How does a small protein grip a surface where greasy and charged groups lie side by side? The target, a bacterial DUF1905 domain-containing protein, offers strands bearing aromatic and other nonpolar side chains, bordered by loops with a proline, lysines and small polar residues. A binder has to cover the nonpolar part while giving any polar group it buries a substitute for water.

The target sequence is: VLKMPQVVCSVGEIFPGMHCLWVPDETVNSFGKQKRVIATAAKLQWHCAFNKSKTHGYYIYLNKEKFKELNLKNGSKIKIDFKADTTDLQ

The starting design is a helical minibinder of 90 residues: MEEFRRLVEELEKFEQTPGAKDPARIKRAYKTFKRLRKIAKEKGMDPKILAIVENGEEFYDFLGKDKGFSEEEIKETFSTLLKRLKEAMQ

Computed backbone of the complex, before any changes:
Amino acid sequence: VLKMPQVVCSVGEIFPGMHCLWVPDETVNSFGKQKRVIATAAKLQWHCAFNKSKTHGYYIYLNKEKFKELNLKNGSKIKIDFKADTTDLQ
Amino acid sequence: MEEFRRLVEELEKFEQTPGAKDPARIKRAYKTFKRLRKIAKEKGMDPKILAIVENGEEFYDFLGKDKGFSEEEIKETFSTLLKRLKEAMQ
């Protein structure tokens, strides 16, 4: 009954040499003020946060390890499940 | 415009100076890009220039919140931002 909605995110470069996933506005808005999330893609799950860029909209940063582990390149599209990260309620 | 160019020269000094990961250096770079953005917007400068200085401001704001970056990563990203800025000013 409760199925995690998958979101198609494009891979990009938020800062020179630093990668991210662009997240649709409607996805981020569905979490309200909750910015910390747990992302799941294939077999990987990790903690991250929705960030806002003035020029690009919302994104989550991908460190070099995650970028490599997900075998991504700029322009790729990937399906991600997001859920709220309630383990950090400070 | 003379203030804008002086601030770009200040960034050139940062590129030549060790300590890119120093919190004080990160704060100074953040403030410098912020001032560059304000000038670029106030003067209606080339949108390419505005986008680059906004990206720099966002980068250093992000660095203030996340300490997982190596000095090498910071230097590479900064140098590319500065290169792009100088090219757009030509």

Every structure and binding effect here is computed rather than measured, so however reasonable it sounds, it remains a prediction. Each round makes one or two substitutions in the baseline, the best binder so far.

What happens when D61A and F62L are made together in the binder's third helix? Predicted affinity falls sharply. The binder's D61 has no lasting contact with the target, whereas its F62 rests against the target's F15 and Y61. The variant cannot be placed reliably on the target. Losing the aromatic ring is the likelier cause, although this pair cannot separate the two effects.

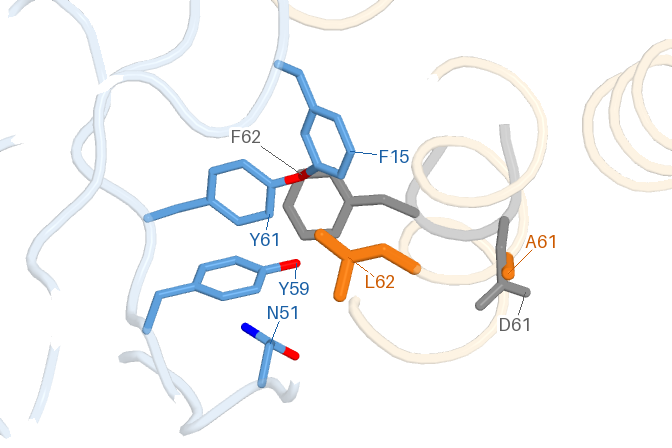
F62L and D61A are shown near the target's F15, N51, Y59 and Y61, with old side chains in gray, new ones in orange and target residues in blue. The close-ups each come from a single predicted structure, whose polar contacts are dashed; the text counts only contacts that most of the models share.

How does T77V, in the fourth helix, affect the design? It is predicted to bind more weakly. The binder's T77 lies against the target's P16 and forms a hydrogen bond to that residue's backbone. Valine has nearly the same shape but carries a methyl in place of the hydroxyl. The variant's position is uncertain, so the lost hydrogen bond is a plausible explanation only.

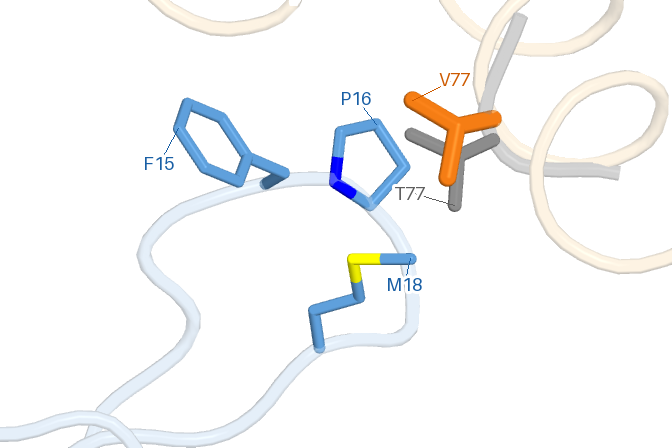
T77V is shown with the target's F15, P16 and M18.

What does F62L do by itself? The modelled interface deteriorates severely, and no dependable bound arrangement emerges. This substitution is therefore enough to cause a large loss without D61A. Leucine is hydrophobic too, but it is smaller than phenylalanine and has no flat face, so it probably fits less well against the rings of the target's F15 and Y61.

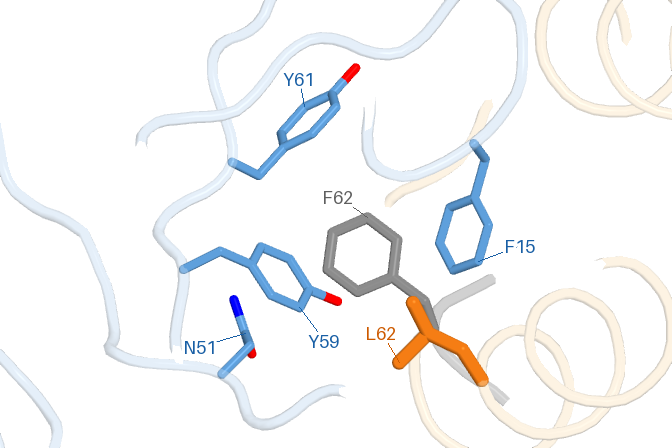
F62L appears beside the target's F15, N51, Y59 and Y61.

What follows from N55H, earlier in the third helix? Predicted binding is far weaker. The binder's N55 makes a hydrogen bond to the backbone of the target's I14, in a strand. Histidine can also form hydrogen bonds, but its bulkier ring holds the polar atoms in different places, and a strand backbone has little freedom to adjust. That may be why the variant finds no clear seat on the target.

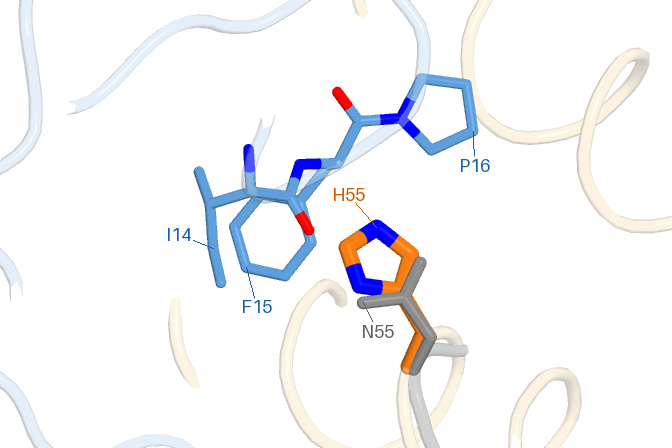
N55H is laid onto the earlier design's pose, next to the target's I14, F15 and P16.

How does the third helix respond to F62M? The substitution is predicted to be deleterious. Methionine is long and nonpolar, but it puts a flexible chain where a rigid ring meets the target's F15 and Y61. Its own contacts cannot be assigned with confidence, though the result suggests that greasiness alone is insufficient here. The starting design remains the baseline.

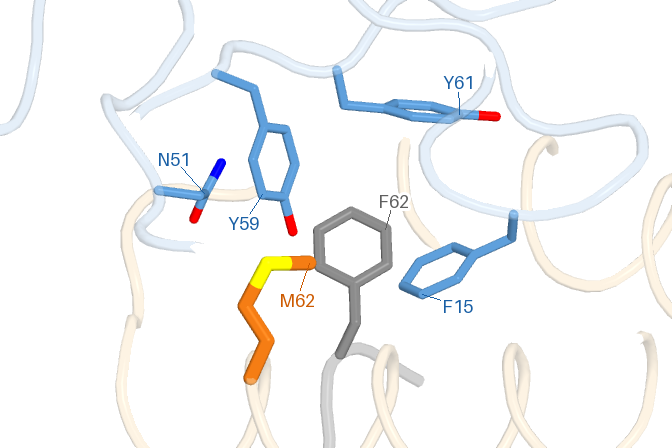
F62M is drawn with the target's F15, N51, Y59 and Y61.

What about pairing D61E, in the third helix, with F69I, in the loop that follows? Predicted affinity rises, and both substitutions enter the baseline. Neither acid at binder position 61 touches the target consistently. The binder's I69 keeps the contacts that phenylalanine makes with the target's M18 and Y61, while the binder's T77 now also reaches M18. A more compact loop residue may let the surfaces settle closer, but neither substitution is tested alone, so the gain belongs to the pair.

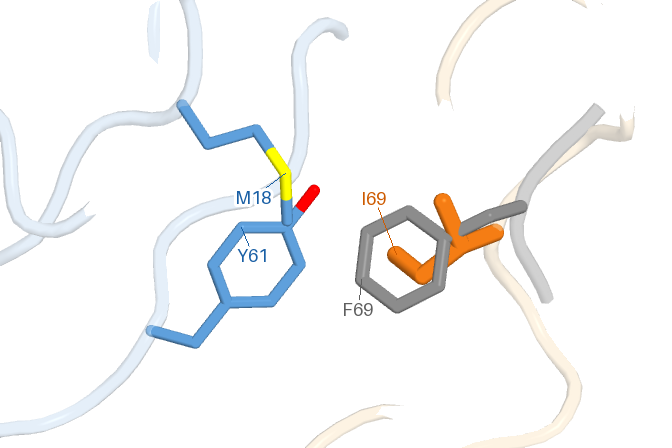
F69I is shown against the target's M18 and Y61.

On this baseline, what comes of combining F62M with T77I? The design is predicted to bind more weakly. The binder's F62 contacts the target's F15, M18 and Y61, whereas M62 only grazes the target's K52 and Y59. The binder's I77 lies against the target's M18 and Y61, giving up threonine's contact and hydrogen bond with P16.

The whole binder also shifts. Its N55 meets the target's F15, its E76 meets the target's Y61, and its E61 forms a salt bridge with the target's K54. In exchange, its N55 loses the bond to the target's I14, and its E58 lets go of the target's S53. The new contacts apparently fail to repay the lost ones, and both substitutions are dropped.

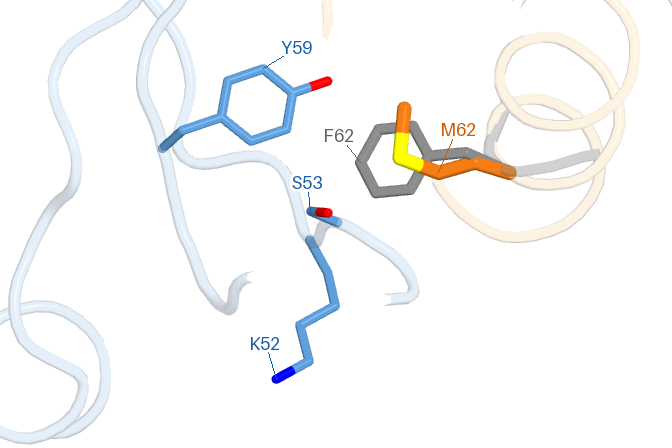
F62M is shown near the target's K52, S53 and Y59, with the old binder laid onto the new pose.

What if two side chains in the third helix shrink at once, through E58D and F62S? Predicted affinity falls steeply. In the baseline, the binder's E58 forms hydrogen bonds to the target's S53 and to the backbone of the target's K54, while F62 covers the nonpolar patch. The variant has no trustworthy placement. Small, polar serine seems a poor substitute for that ring, but the effect of E58D cannot be read from this pair.

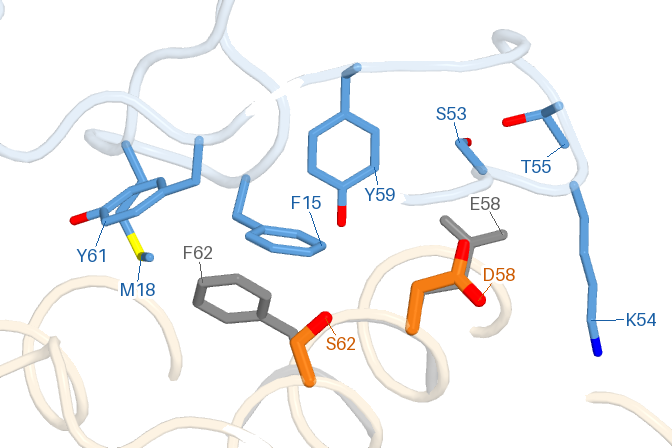
F62S and E58D are laid onto the earlier design's pose, among target residues including F15, M18, S53, K54 and Y61.

What does T32I do in the second helix? It is predicted to be neutral. Neither threonine nor isoleucine keeps up any contact with the target from here, so the added hydrophobic surface presumably has nothing to offer the interface. The baseline keeps T32.

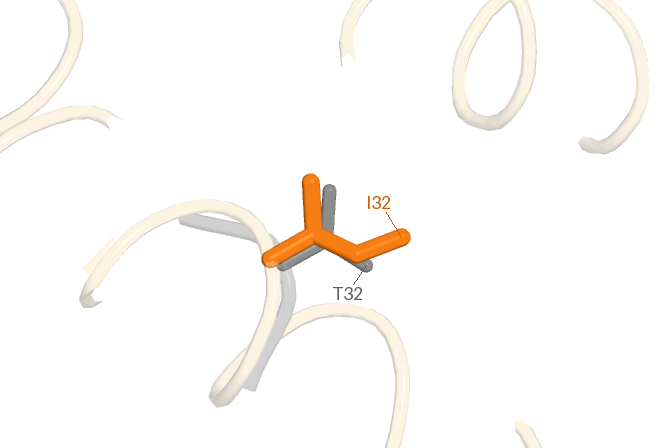
T32I is shown with no target residue close enough to be drawn.

How does the design fare with R37F in the second helix and E58K in the third? Predicted binding is much weaker. The binder's R37 sits near the target's K54, positive beside positive, and phenylalanine removes that pairing. However, E58K puts a new positive charge by the same lysine and removes the acid that bonds to its loop. Charge reversal is a reasonable suspect, though with two substitutions and no reliable complex it remains an inference.

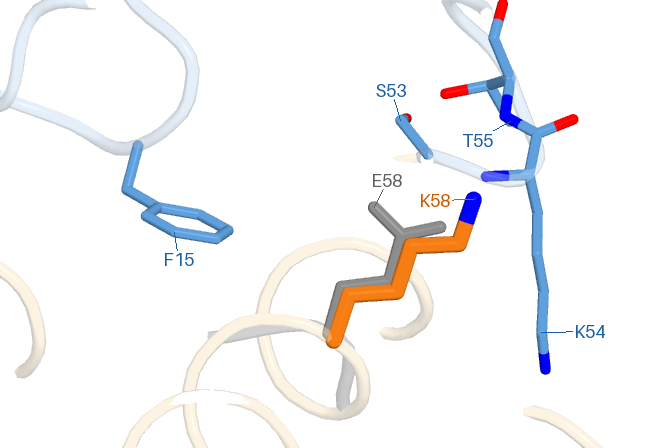
E58K is laid onto the earlier design's pose, beside the target's F15, S53, K54 and T55.

What results from E58V together with E73W, in the fourth helix? The modelled interface deteriorates greatly, leaving the binder's position unresolved. Valine's side chain cannot reproduce the hydrogen bonds from the binder's E58 to the target's S53 and K54. Tryptophan likewise cannot keep the salt bridge between the binder's E73 and the target's K64. Either loss could contribute.

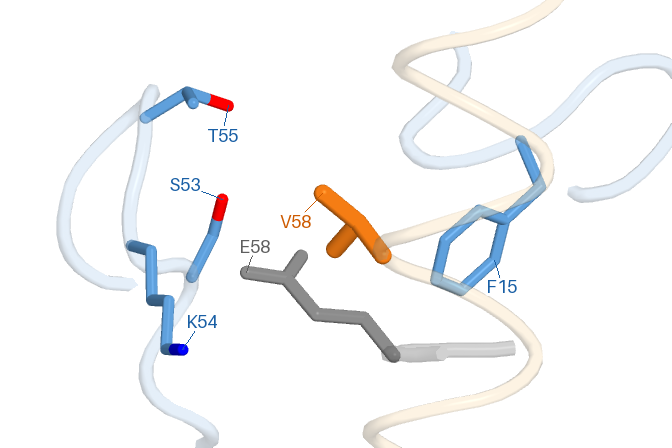
E58V appears with the target's F15, S53, K54 and T55.

What difference does one hydroxyl make, with F59Y in the third helix? The substitution is predicted to be strongly deleterious. The binder's F59 nestles against the target's F15 and M18, and the tyrosine variant has no well-defined bound position. A hydroxyl needs both room and a polar partner, and these nonpolar neighbours may provide neither.

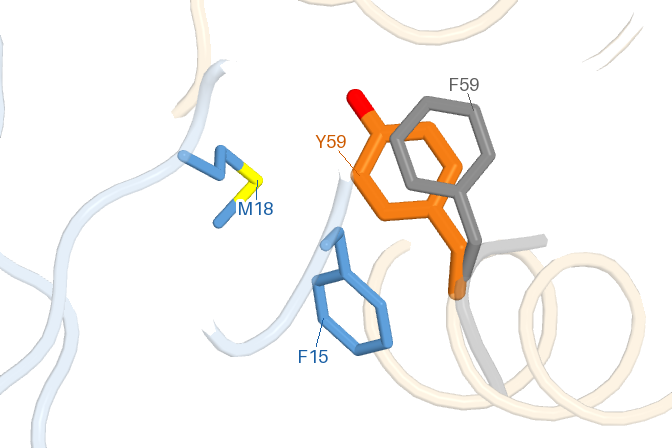
F59Y is drawn next to the target's F15 and M18.

How does F62L behave now that the baseline carries E61 and I69? Predicted affinity again falls a long way. The ring being replaced touches the target's F15, M18 and Y61, and leucine yields no convincing complex. A large loss in both backgrounds strengthens the inference that this position depends on phenylalanine's size and shape.

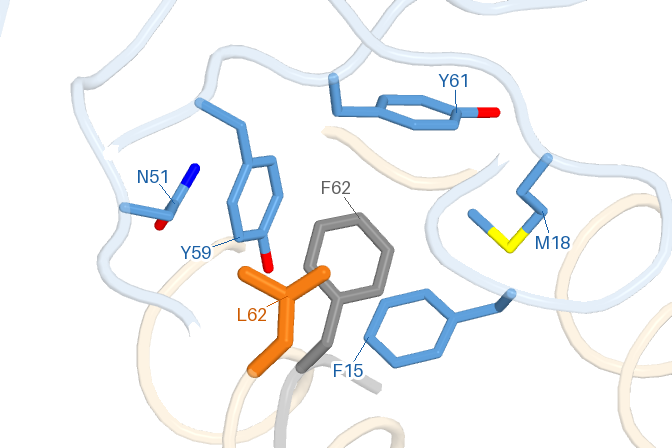
F62L is shown among the target's F15, M18, N51, Y59 and Y61.

What is the effect of R37Q, alone in the second helix? Predicted binding is essentially unchanged. Glutamine removes the positive charge near the target's K54 and makes no persistent contact itself, while the binder's E76 gains a salt bridge with the target's K64. Both changes look favorable, so the contacts do not explain the flat result. The baseline retains R37.

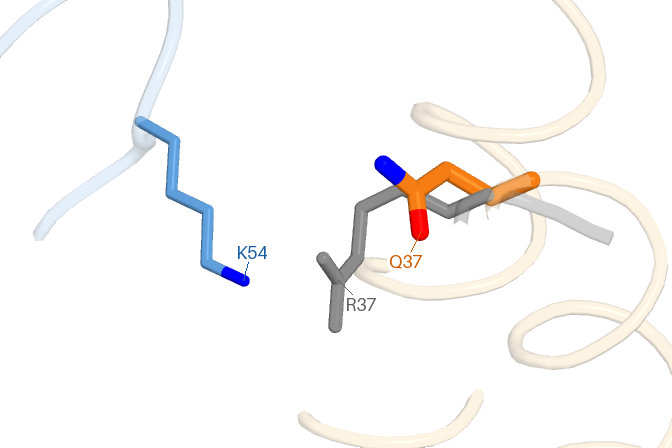
R37Q is shown with the target's K54.

What does E58D do on its own? The design is predicted to bind more tightly, and D58 joins the baseline. Aspartate keeps the negative charge on a side chain one carbon shorter. It gives up the hydrogen bond to the target's S53 but still touches that residue and still bonds to the backbone of the target's K54. It also gains a salt bridge with K54 and close contact with both that lysine and the target's F15.

The binder's R37, E54 and E57 now press against the same lysine, suggesting that the shorter acid lets the target loop draw nearer. In hindsight, the earlier loss with E58D and F62S probably stems from the serine. A useful substitution can be hidden by its companion.

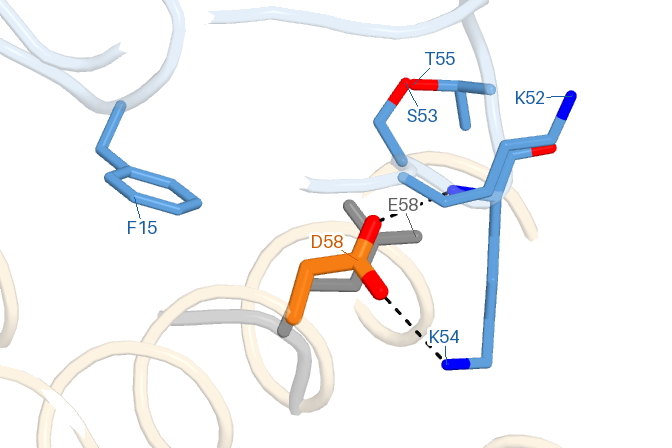
E58D appears beside the target's F15, K52, S53, K54 and T55.

What happens with A51Y, toward the start of the third helix? The modelled interface improves, and the substitution is kept. The binder's A51 only brushes the target's T55, whereas Y51 lies against the target's T55 and H56 and forms a hydrogen bond to H56. Tyrosine seems to fill space that alanine leaves empty, and here it finds the polar partner it may lack at binder position 59.

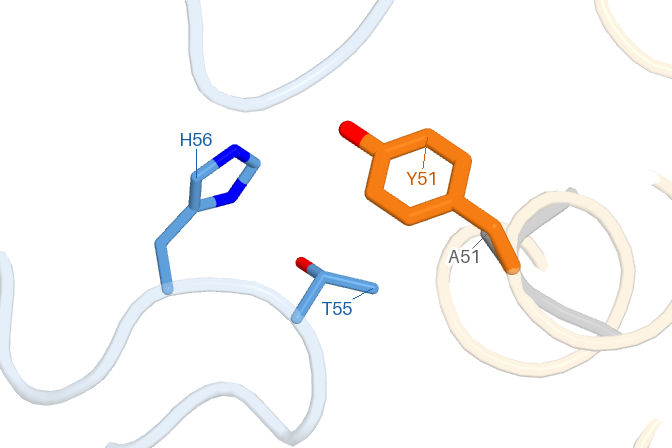
A51Y is shown with the target's T55 and H56.

The best design overall carries A51Y, E58D, D61E and F69I, and its sequence is: MEEFRRLVEELEKFEQTPGAKDPARIKRAYKTFKRLRKIAKEKGMDPKILYIVENGEDFYEFLGKDKGISEEEIKETFSTLLKRLKEAMQ

It is predicted to bind far more tightly than the starting design, and its interface is modelled with confidence. The binder's E57, D58 and E61 all form salt bridges with the target's K54, and D58 also bonds to the backbone of the target's K54 and T55.

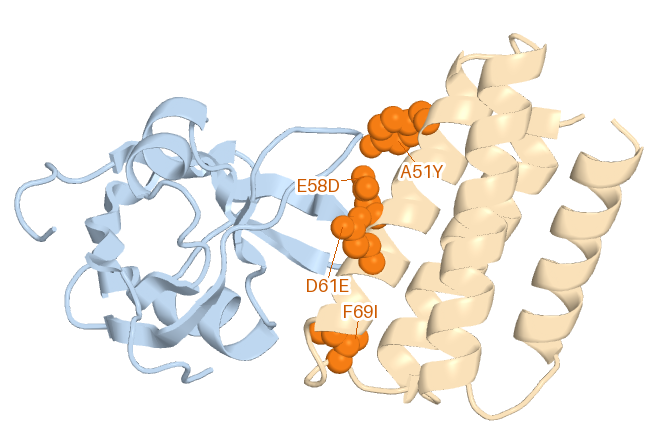
The whole final complex is shown with the target in pale blue, the binder in pale orange and the side chains that differ from the start as orange spheres.

So what does this target want from a binder? Over the target's F15, M18 and Y61, the predictions favor phenylalanine at binder positions 59 and 62, with a nonpolar residue at 69, where isoleucine is favored in company with E61. They also favor small polar side chains that bond to the target's backbone: binder N55 to target I14, and binder T77 to target P16, a proline also cradled by the binder's T80, L81 and R84. At the target's polar loop, they favor a short acid at binder position 58, flanked by other acids around the target's K54, and a tyrosine at binder position 51 that reaches the target's T55 and H56.

The predictions argue against replacing the binder's ring at 62 with leucine or methionine, adding a hydroxyl at 59, removing the one at 77, or putting histidine at 55. Serine at 62 and loss of the acid at 58 also look unfavorable, though that evidence comes only from paired substitutions. Across the site, the modelled interface favors closely fitting rings on the nonpolar patch, bordered by polar groups of a length and charge that suit their partners.